# Designing a minibinder against ribosomal protein bL27

How can a small protein cover exposed hydrophobic side chains while also satisfying the charges and open loop backbone around them? This was the problem posed by a site on large ribosomal subunit protein bL27, from candidate-phyla bacteria. Burying nonpolar surface is generally favorable, but a polar group stripped of water needs a new partner.

Target sequence: MARTVAAGSVVTSSNVPGKRLGVKKYEGEMVRSGNIILRQRGSVFHPGKNTYMSKDFTIHANTNGKVKFRKMSGYKRGQYYVDVVESV

Starting binder, 83 residues: DAFRDKLIELVAQFGKEKNLTDEQKEEIVSQIGSAQAIKDEDGDTLRFLNFEYKQTVDGKEVVREGAIYYNDKDNVAYIPEAD

Predicted starting complex, target first:
Amino acid sequence: MARTVAAGSVVTSSNVPGKRLGVKKYEGEMVRSGNIILRQRGSVFHPGKNTYMSKDFTIHANTNGKVKFRKMSGYKRGQYYVDVVESV
Amino acid sequence: DAFRDKLIELVAQFGKEKNLTDEQKEEIVSQIGSAQAIKDEDGDTLRFLNFEYKQTVDGKEVVREGAIYYNDKDNVAYIPEAD
Repeated sequence: MARTVAAGSVVTSSNVPGKRLGVKKYEGEMVRSGNIILRQRGSVFHPGKNTYMSKDFTIHANTNGKVKFRKMSGYKRGQYYVDVVESV
Repeated sequence: DAFRDKLIELVAQFGKEKNLTDEQKEEIVSQIGSAQAIKDEDGDTLRFLNFEYKQTVDGKEVVREGAIYYNDKDNVAYIPEAD
């Protein structure tokens, strides 16, 4: 689904409504269990504490808490774990 | 600014890998204003652009999606592979 250009033709490769890539919940933002934290095309963000990744690489919260983005290191530099930290 | 210049370089790299036309590459660069920036837990900024572009496949227009990520602190860029 294209939203930055006119889309007046048959779309055969991206046809899931409402499925926009991007971070939906930011660092330190409160989330609830089941909330979508982000959608991604590949695994730039990996599931960490209290999160899981679905087969389409969407990362969801497993519990209520605050979102944390934690850098990976070494050969995975530039990638992140996504954690949900319970209670403040 | 430095992020804009880096993004243009990465779009050029992406376009070479995907055999994009100059029009398609300009289409992606025009979306730079939609780029997101988030802070990680260390307070460092991660910038990224999720973008769409049109491509003709078998005589039909299709919408393709891609992403470019850039970490300011390490000057590391990542273009995830798309299927």

The binder faced the site with four strands and adjoining loops. Each trial made replacements in the running best, initially this starting design. Every structure and effect described here was computed by prediction, and none was measured.

## Trial 1: I38G and K39E

In the binder's first strand, I38 rested against target V23, Y26 and F69, while K39 grazed target E27 and F69. With both replacements present, the predicted hold loosened. No reliable pose emerged. Glycine removes a hydrophobic side chain and favors strands poorly, a plausible cost, though the charge reversal may also have mattered.

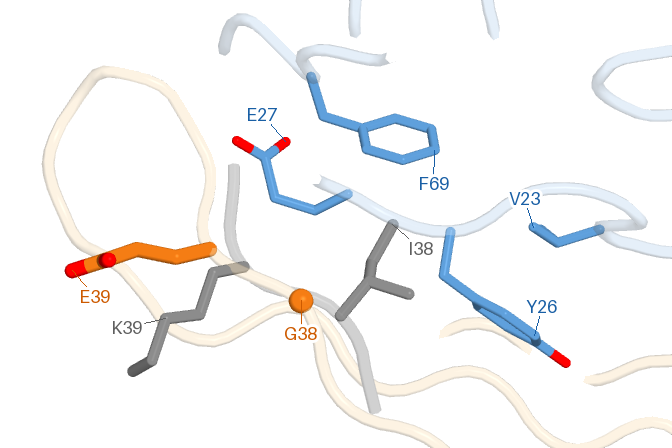
I38G and K39E near target V23, Y26, E27 and F69, with old side chains gray, new ones orange and target residues blue. The close-ups each come from a single predicted structure, whose polar contacts are dashed; a bond that most other predictions lack is treated as absent in the text.

## Trial 2: D40W, E52V and Y69E

Binder D40 met target F69 and Y80 and formed a salt bridge with target K71. Binder Y69 covered target V44 and F45, and E52 had no steady partner. When these replacements were made, predicted binding went down, and the binder's placement became uncertain. A carboxylate facing hydrophobic residues, or tryptophan's bulk, could have been responsible.

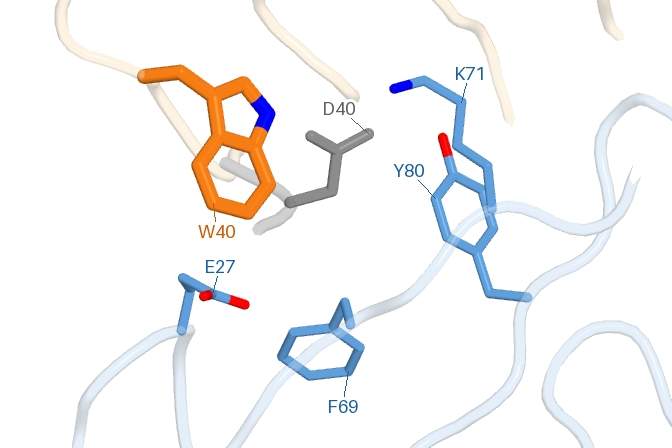
D40W laid onto the earlier pose, beside target E27, F69, K71 and Y80.

## Trial 3: E61K and Y69H

In the third strand, E61 lacked a lasting contact and Y69 lay on target V44 and F45. The prediction showed essentially no change from the running best, which was retained. In a shifted pose, K61 brushed target V10 and H69 kept both of tyrosine's partners, suggesting that a smaller ring could serve there.

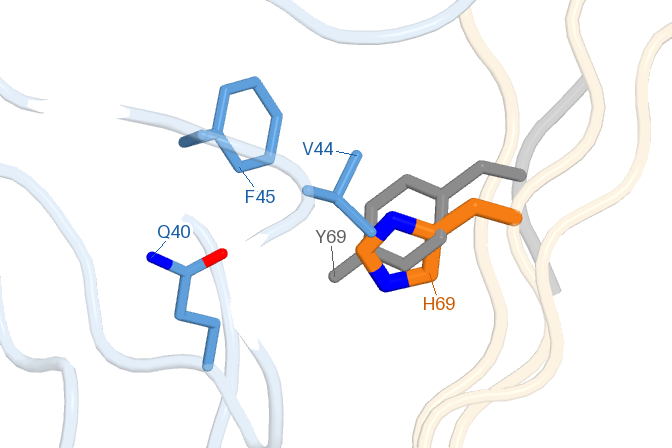
Y69H with target Q40, V44 and F45.

## Trial 4: K39E, E41A and E52R

Binder loop residue E41 leaned on target F69 and R70, and its backbone hydrogen-bonded to target E27 and F69. Binder K39 made only glancing contacts, and E52 no steady ones. With these replacements, the modelled grip weakened. No dependable pose was available to explain why, although K39E had now appeared in two unfavorable combinations.

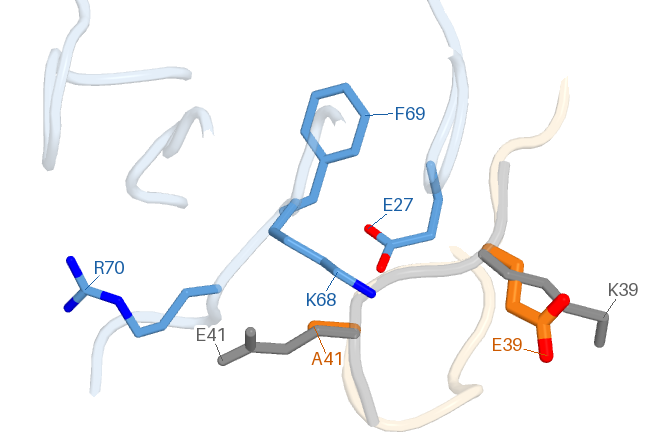
E41A and K39E with target E27, K68, F69 and R70.

## Trial 5: E65N and Y69L

On the third strand, E65 held target R41 through a salt bridge and a backbone hydrogen bond, while Y69 covered target V44 and F45. When both were replaced, predicted binding went up, and this variant became the running best.

The pose shifted. N65 lay against target R41 and hydrogen-bonded to it, L69 added target Y80 to its partners, and binder F48 gained target G22, Q40 and V44. Leucine may have let the sheet settle more snugly, but neither replacement was tested alone.

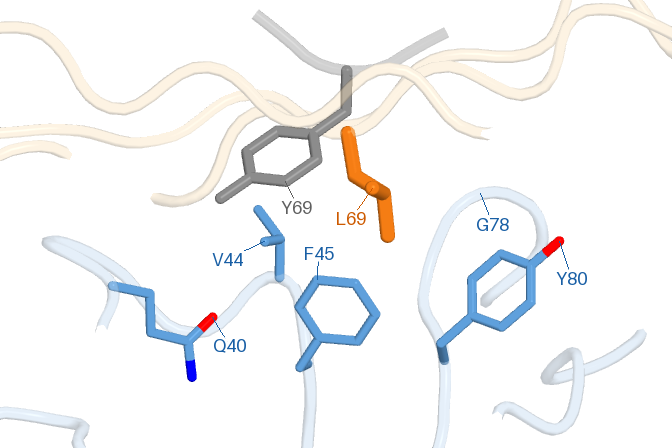
Y69L among target Q40, V44, F45, G78 and Y80.

## Trial 6: N65I and Y78M

Binder N65 hydrogen-bonded to target R41, and Y78, in the fourth strand, touched target V44, G78 and Q79. The computed result was about level with the running best, which stayed. As the pose moved, I65 still met target R41 without the hydrogen bond, and M78 kept only target Q79. Both positions seemed tolerant, unless new contacts elsewhere offset the losses.

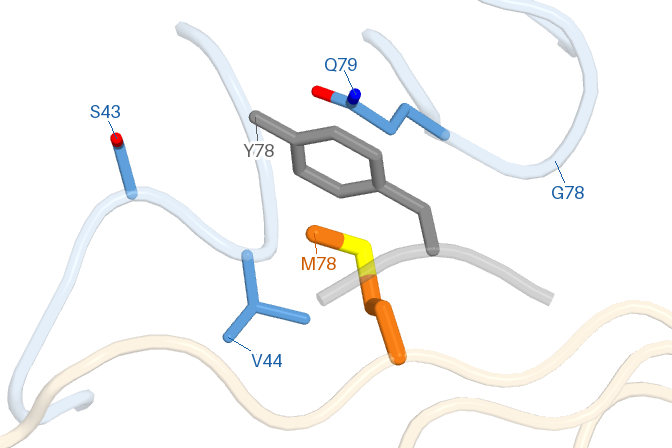
Y78M with target S43, V44, G78 and Q79.

## Trial 7: K39Y, A67R and V76N

Binder K39 skimmed target E27 and F69, A67 sat against target G42 and V44, and V76 met target R77. With all three replaced, the predicted hold loosened greatly, and the binder could not be placed with confidence. One possible cause was a long, charged arginine where only a methyl group had been.

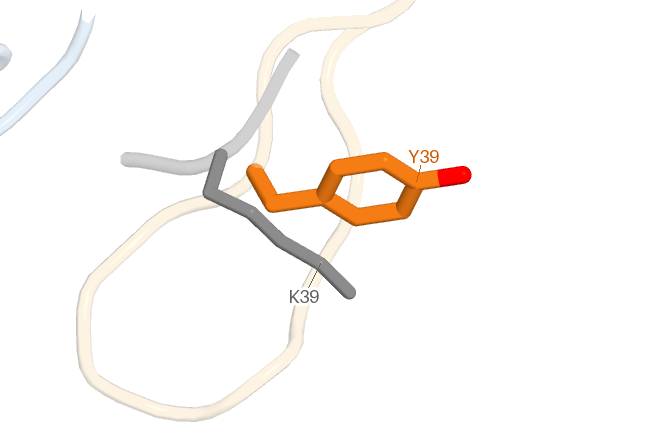
K39Y laid onto the earlier pose, with no target residue near enough to draw.

## Trial 8: E41S, L46I and P80D

Binder E41 bonded through its backbone to target E27 and F69, L46 touched target F45 and Y80, and P80 rested on target G42 and V44. When these replacements were made, predicted binding rose, and all three were carried forward.

S41 kept the backbone bonds and added hydrogen bonds to target E27 and the backbone of target F69. I46 kept leucine's partners, and D80 bonded to the backbone of target S43. Binder A82 gained target F57, while D40 lost its salt bridge. Short polar side chains probably suited these edges of the site, though the credit could not be divided.

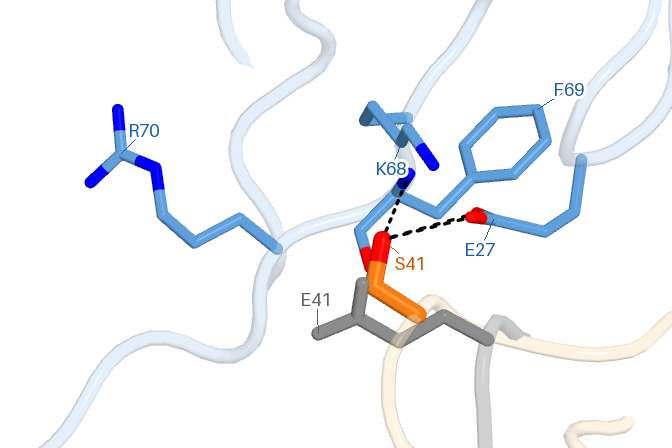
E41S with target E27, K68, F69 and R70.

## Trial 9: Q36W, G66N and A67F

First-strand Q36 hydrogen-bonded to target Y26 and the backbone of target V23. Binder G66 grazed target R41 and G42, and A67 met target G42 and V44. The prediction was a large regression from the running best.

W36 lay on target L21, G22 and V23 without those bonds, N66 had no steady partner, and F67 kept only target V44. Binder I46 and F48 also lost contacts, suggesting that added bulk had displaced the sheet.

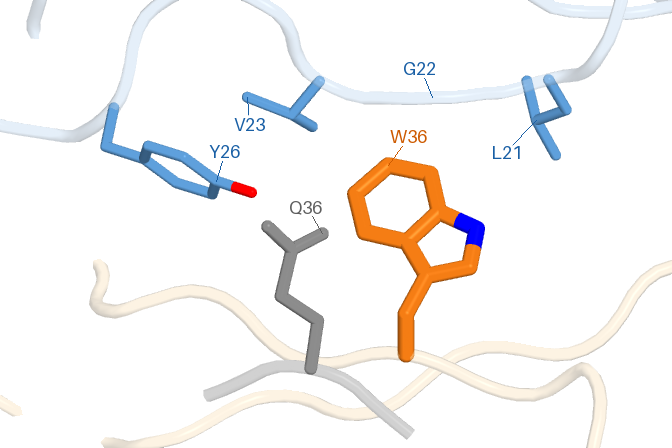
Q36W with target L21, G22, V23 and Y26.

## Trial 10: N50P, V76Y and Y78F

Second-strand N50 touched target L21, Q40 and R41, bonding to the arginine's backbone. Binder V76 met target R77, and Y78 met target V44, G78 and Q79. With these replacements, the modelled hold slackened.

P50 kept only target L21, Y76 made glancing contacts, and F78 had no steady ones. Proline cannot donate a hydrogen bond and disrupts strands, making it a reasonable suspect.

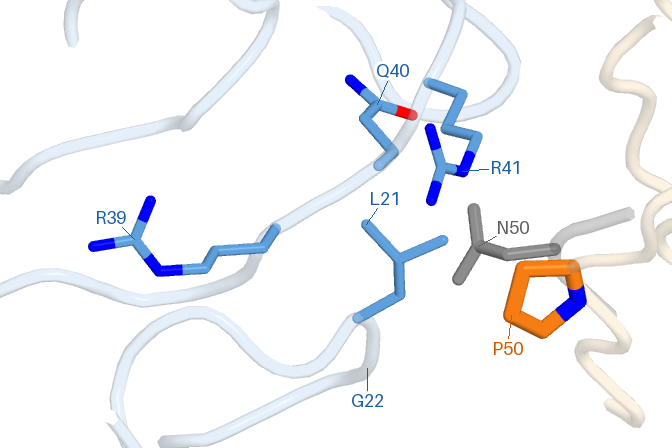
N50P with target L21, G22, R39, Q40 and R41.

## Trial 11: Q36L and D80Y

Both binder residues hydrogen-bonded to the target, Q36 to its V23 backbone and Y26, and D80 to its S43 backbone. When both were replaced, predicted binding fell sharply.

In the shifted pose, L36 touched only target G22, the new tyrosine lay on target V44 and Q79, and binder F48 lost several partners. Nonpolar contact apparently did not compensate for hydrogen bonds that may have aligned the sheet.

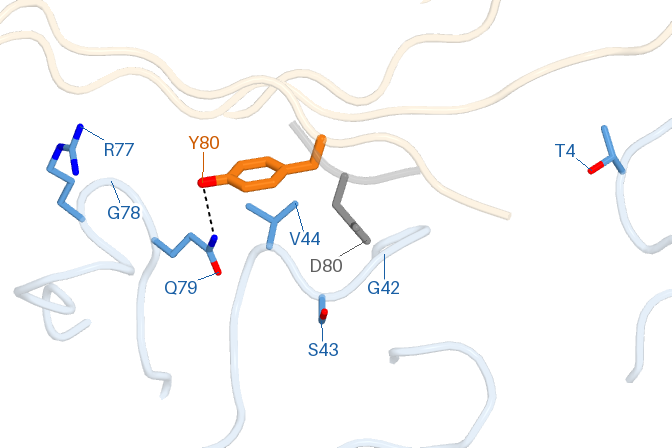
Binder replacement D80Y near target G42, S43, V44 and Q79.

## Trial 12: D40I and D83N

Binder D40 touched target F69 and hydrogen-bonded to target Y80, while terminal D83 had no steady partner. The computed outcome was a step back from the running best.

I40 touched both rings without the hydrogen bond, and N83 stayed unengaged. Neighboring S41 lost its bonds to target F69, and binder I38 lost that ring too. A local disturbance from I40 therefore seemed the likelier cause.

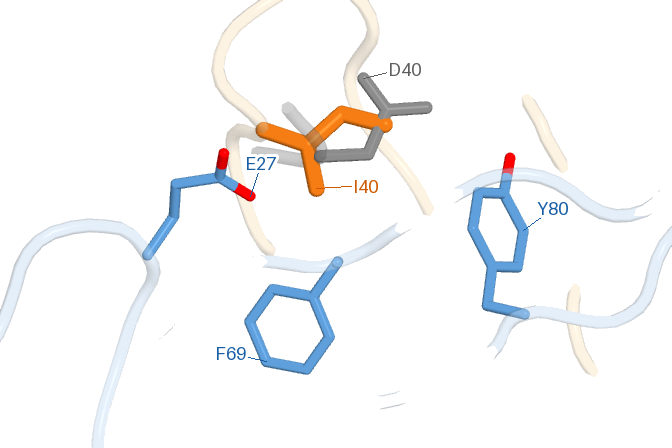
D40I with the old binder laid onto the new pose, beside target E27, F69 and Y80.

## Trial 13: K18V and E52L

K18, in the binder's first helix, had no steady target contact, but second-strand E52 by now formed a salt bridge with target R41. With both replaced, the predicted hold became far weaker.

Neither new residue engaged the target, and binder N50 and N65 lost interactions with target R41. The glutamate had probably helped position that arginine for its other partners, although an effect on the helix could not be excluded.

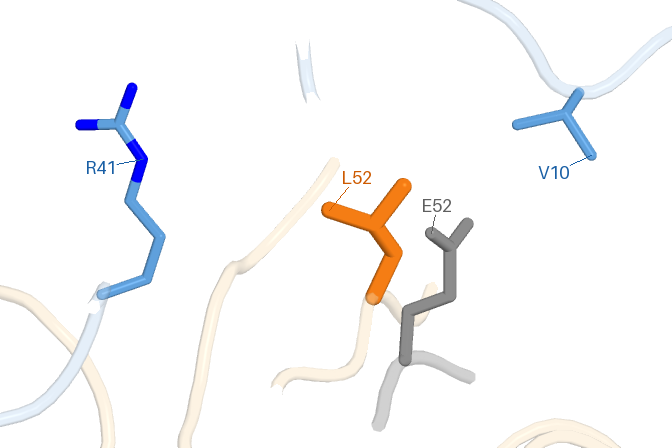
E52L with target V10 and R41.

## Trial 14: N65E, L69P and E81S

Binder N65 bonded to target R41, L69 covered target V44, F45 and Y80, and E81 had no lasting contact. When these replacements were made, expected binding dropped steeply.

The pose shifted, with E65 forming a salt bridge to target R41 and S81 brushing it, while P69 kept only target V44. Since the starting design had accommodated E65, proline's disruption of the strand and its hydrophobic cover was the more plausible cause.

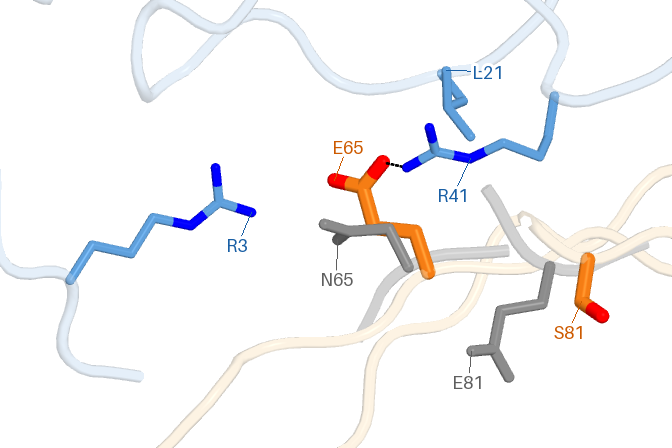
N65E and E81S with the old binder laid onto the new pose, near target R3, L21 and R41.

## Trial 15: F51L and E52K

In the second strand, F51 grazed target R41 and E52 paired with its charge. The prediction marked a regression from the running best. Neither L51 nor K52 made steady contact. As with leucine at position 52, the missing salt bridge offered a likely explanation, though again another replacement came with it.

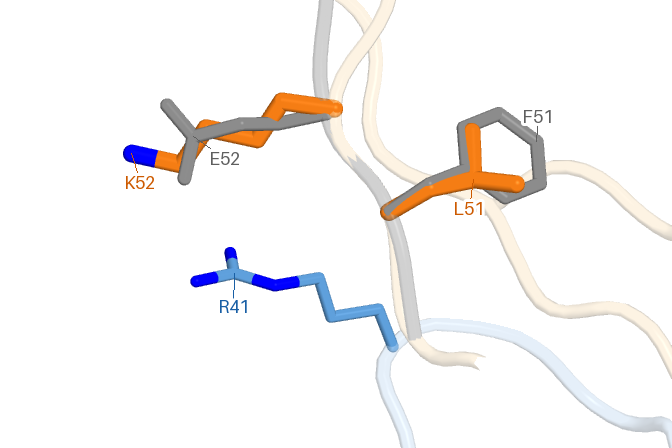
E52K and F51L with target R41.

## Trial 16: Q36N and N71F

Binder Q36 hydrogen-bonded to target V23 and Y26, and third-strand N71 to target Y80. With both replacements present, the modelled hold loosened greatly.

The shorter N36 kept the bond to target V23 but missed Y26, while F71 only skimmed target K71, G78 and Y80. Binder I46 and F48 lost contacts as well. Either missing hydrogen bond might have unsettled the sheet.

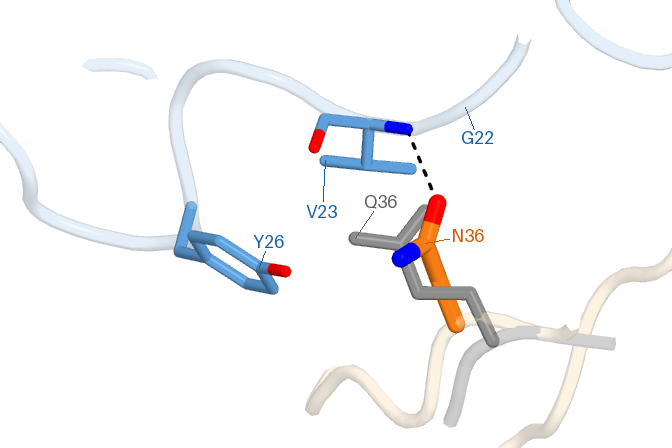
Q36N with target G22, V23 and Y26.

## What this target wants from a binder

The best design came from trial 8 and carried E41S, L46I, E65N, Y69L and P80D. Its predicted binding was far better than the starting design's, and its interface was modelled with confidence.

Final sequence: DAFRDKLIELVAQFGKEKNLTDEQKEEIVSQIGSAQAIKDSDGDTIRFLNFEYKQTVDGKEVVRNGAILYNDKDNVAYIDEAD

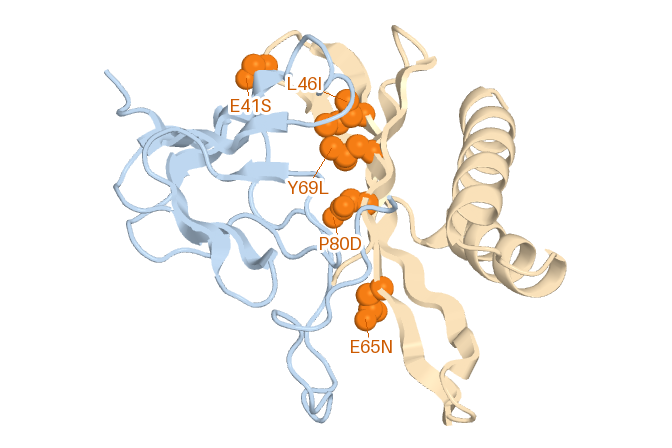
The final complex, with the target pale blue, the binder pale orange and side chains that differ from the start as orange spheres.

The predictions favored a hydrophobic center, with binder I38, I46, F48 and L69 together covering target V23, V44, F45, F69 and Y80, and a small side chain at binder position 67.

Around it, they favored polar groups of matching reach: Q36 for target V23 and Y26, D40 and N71 for target Y80, S41 for target E27 and F69, and D80 for the backbone of target S43. Binder N50, N65 and an acidic residue at 52 surrounded target R41, while D42 and D44 paired with target K71. Positions 65 and 78 allowed some latitude.

Because replacements came in groups, individual preferences remained inferences. The predictions disfavored variants that put proline or glycine into contacting strands, added bulk at 67, removed the acid at 52, or traded peripheral hydrogen bonds for hydrophobic contact. An extra salt bridge was no guarantee either, since the one from binder D40 to target K71 returned in several variants predicted to bind worse.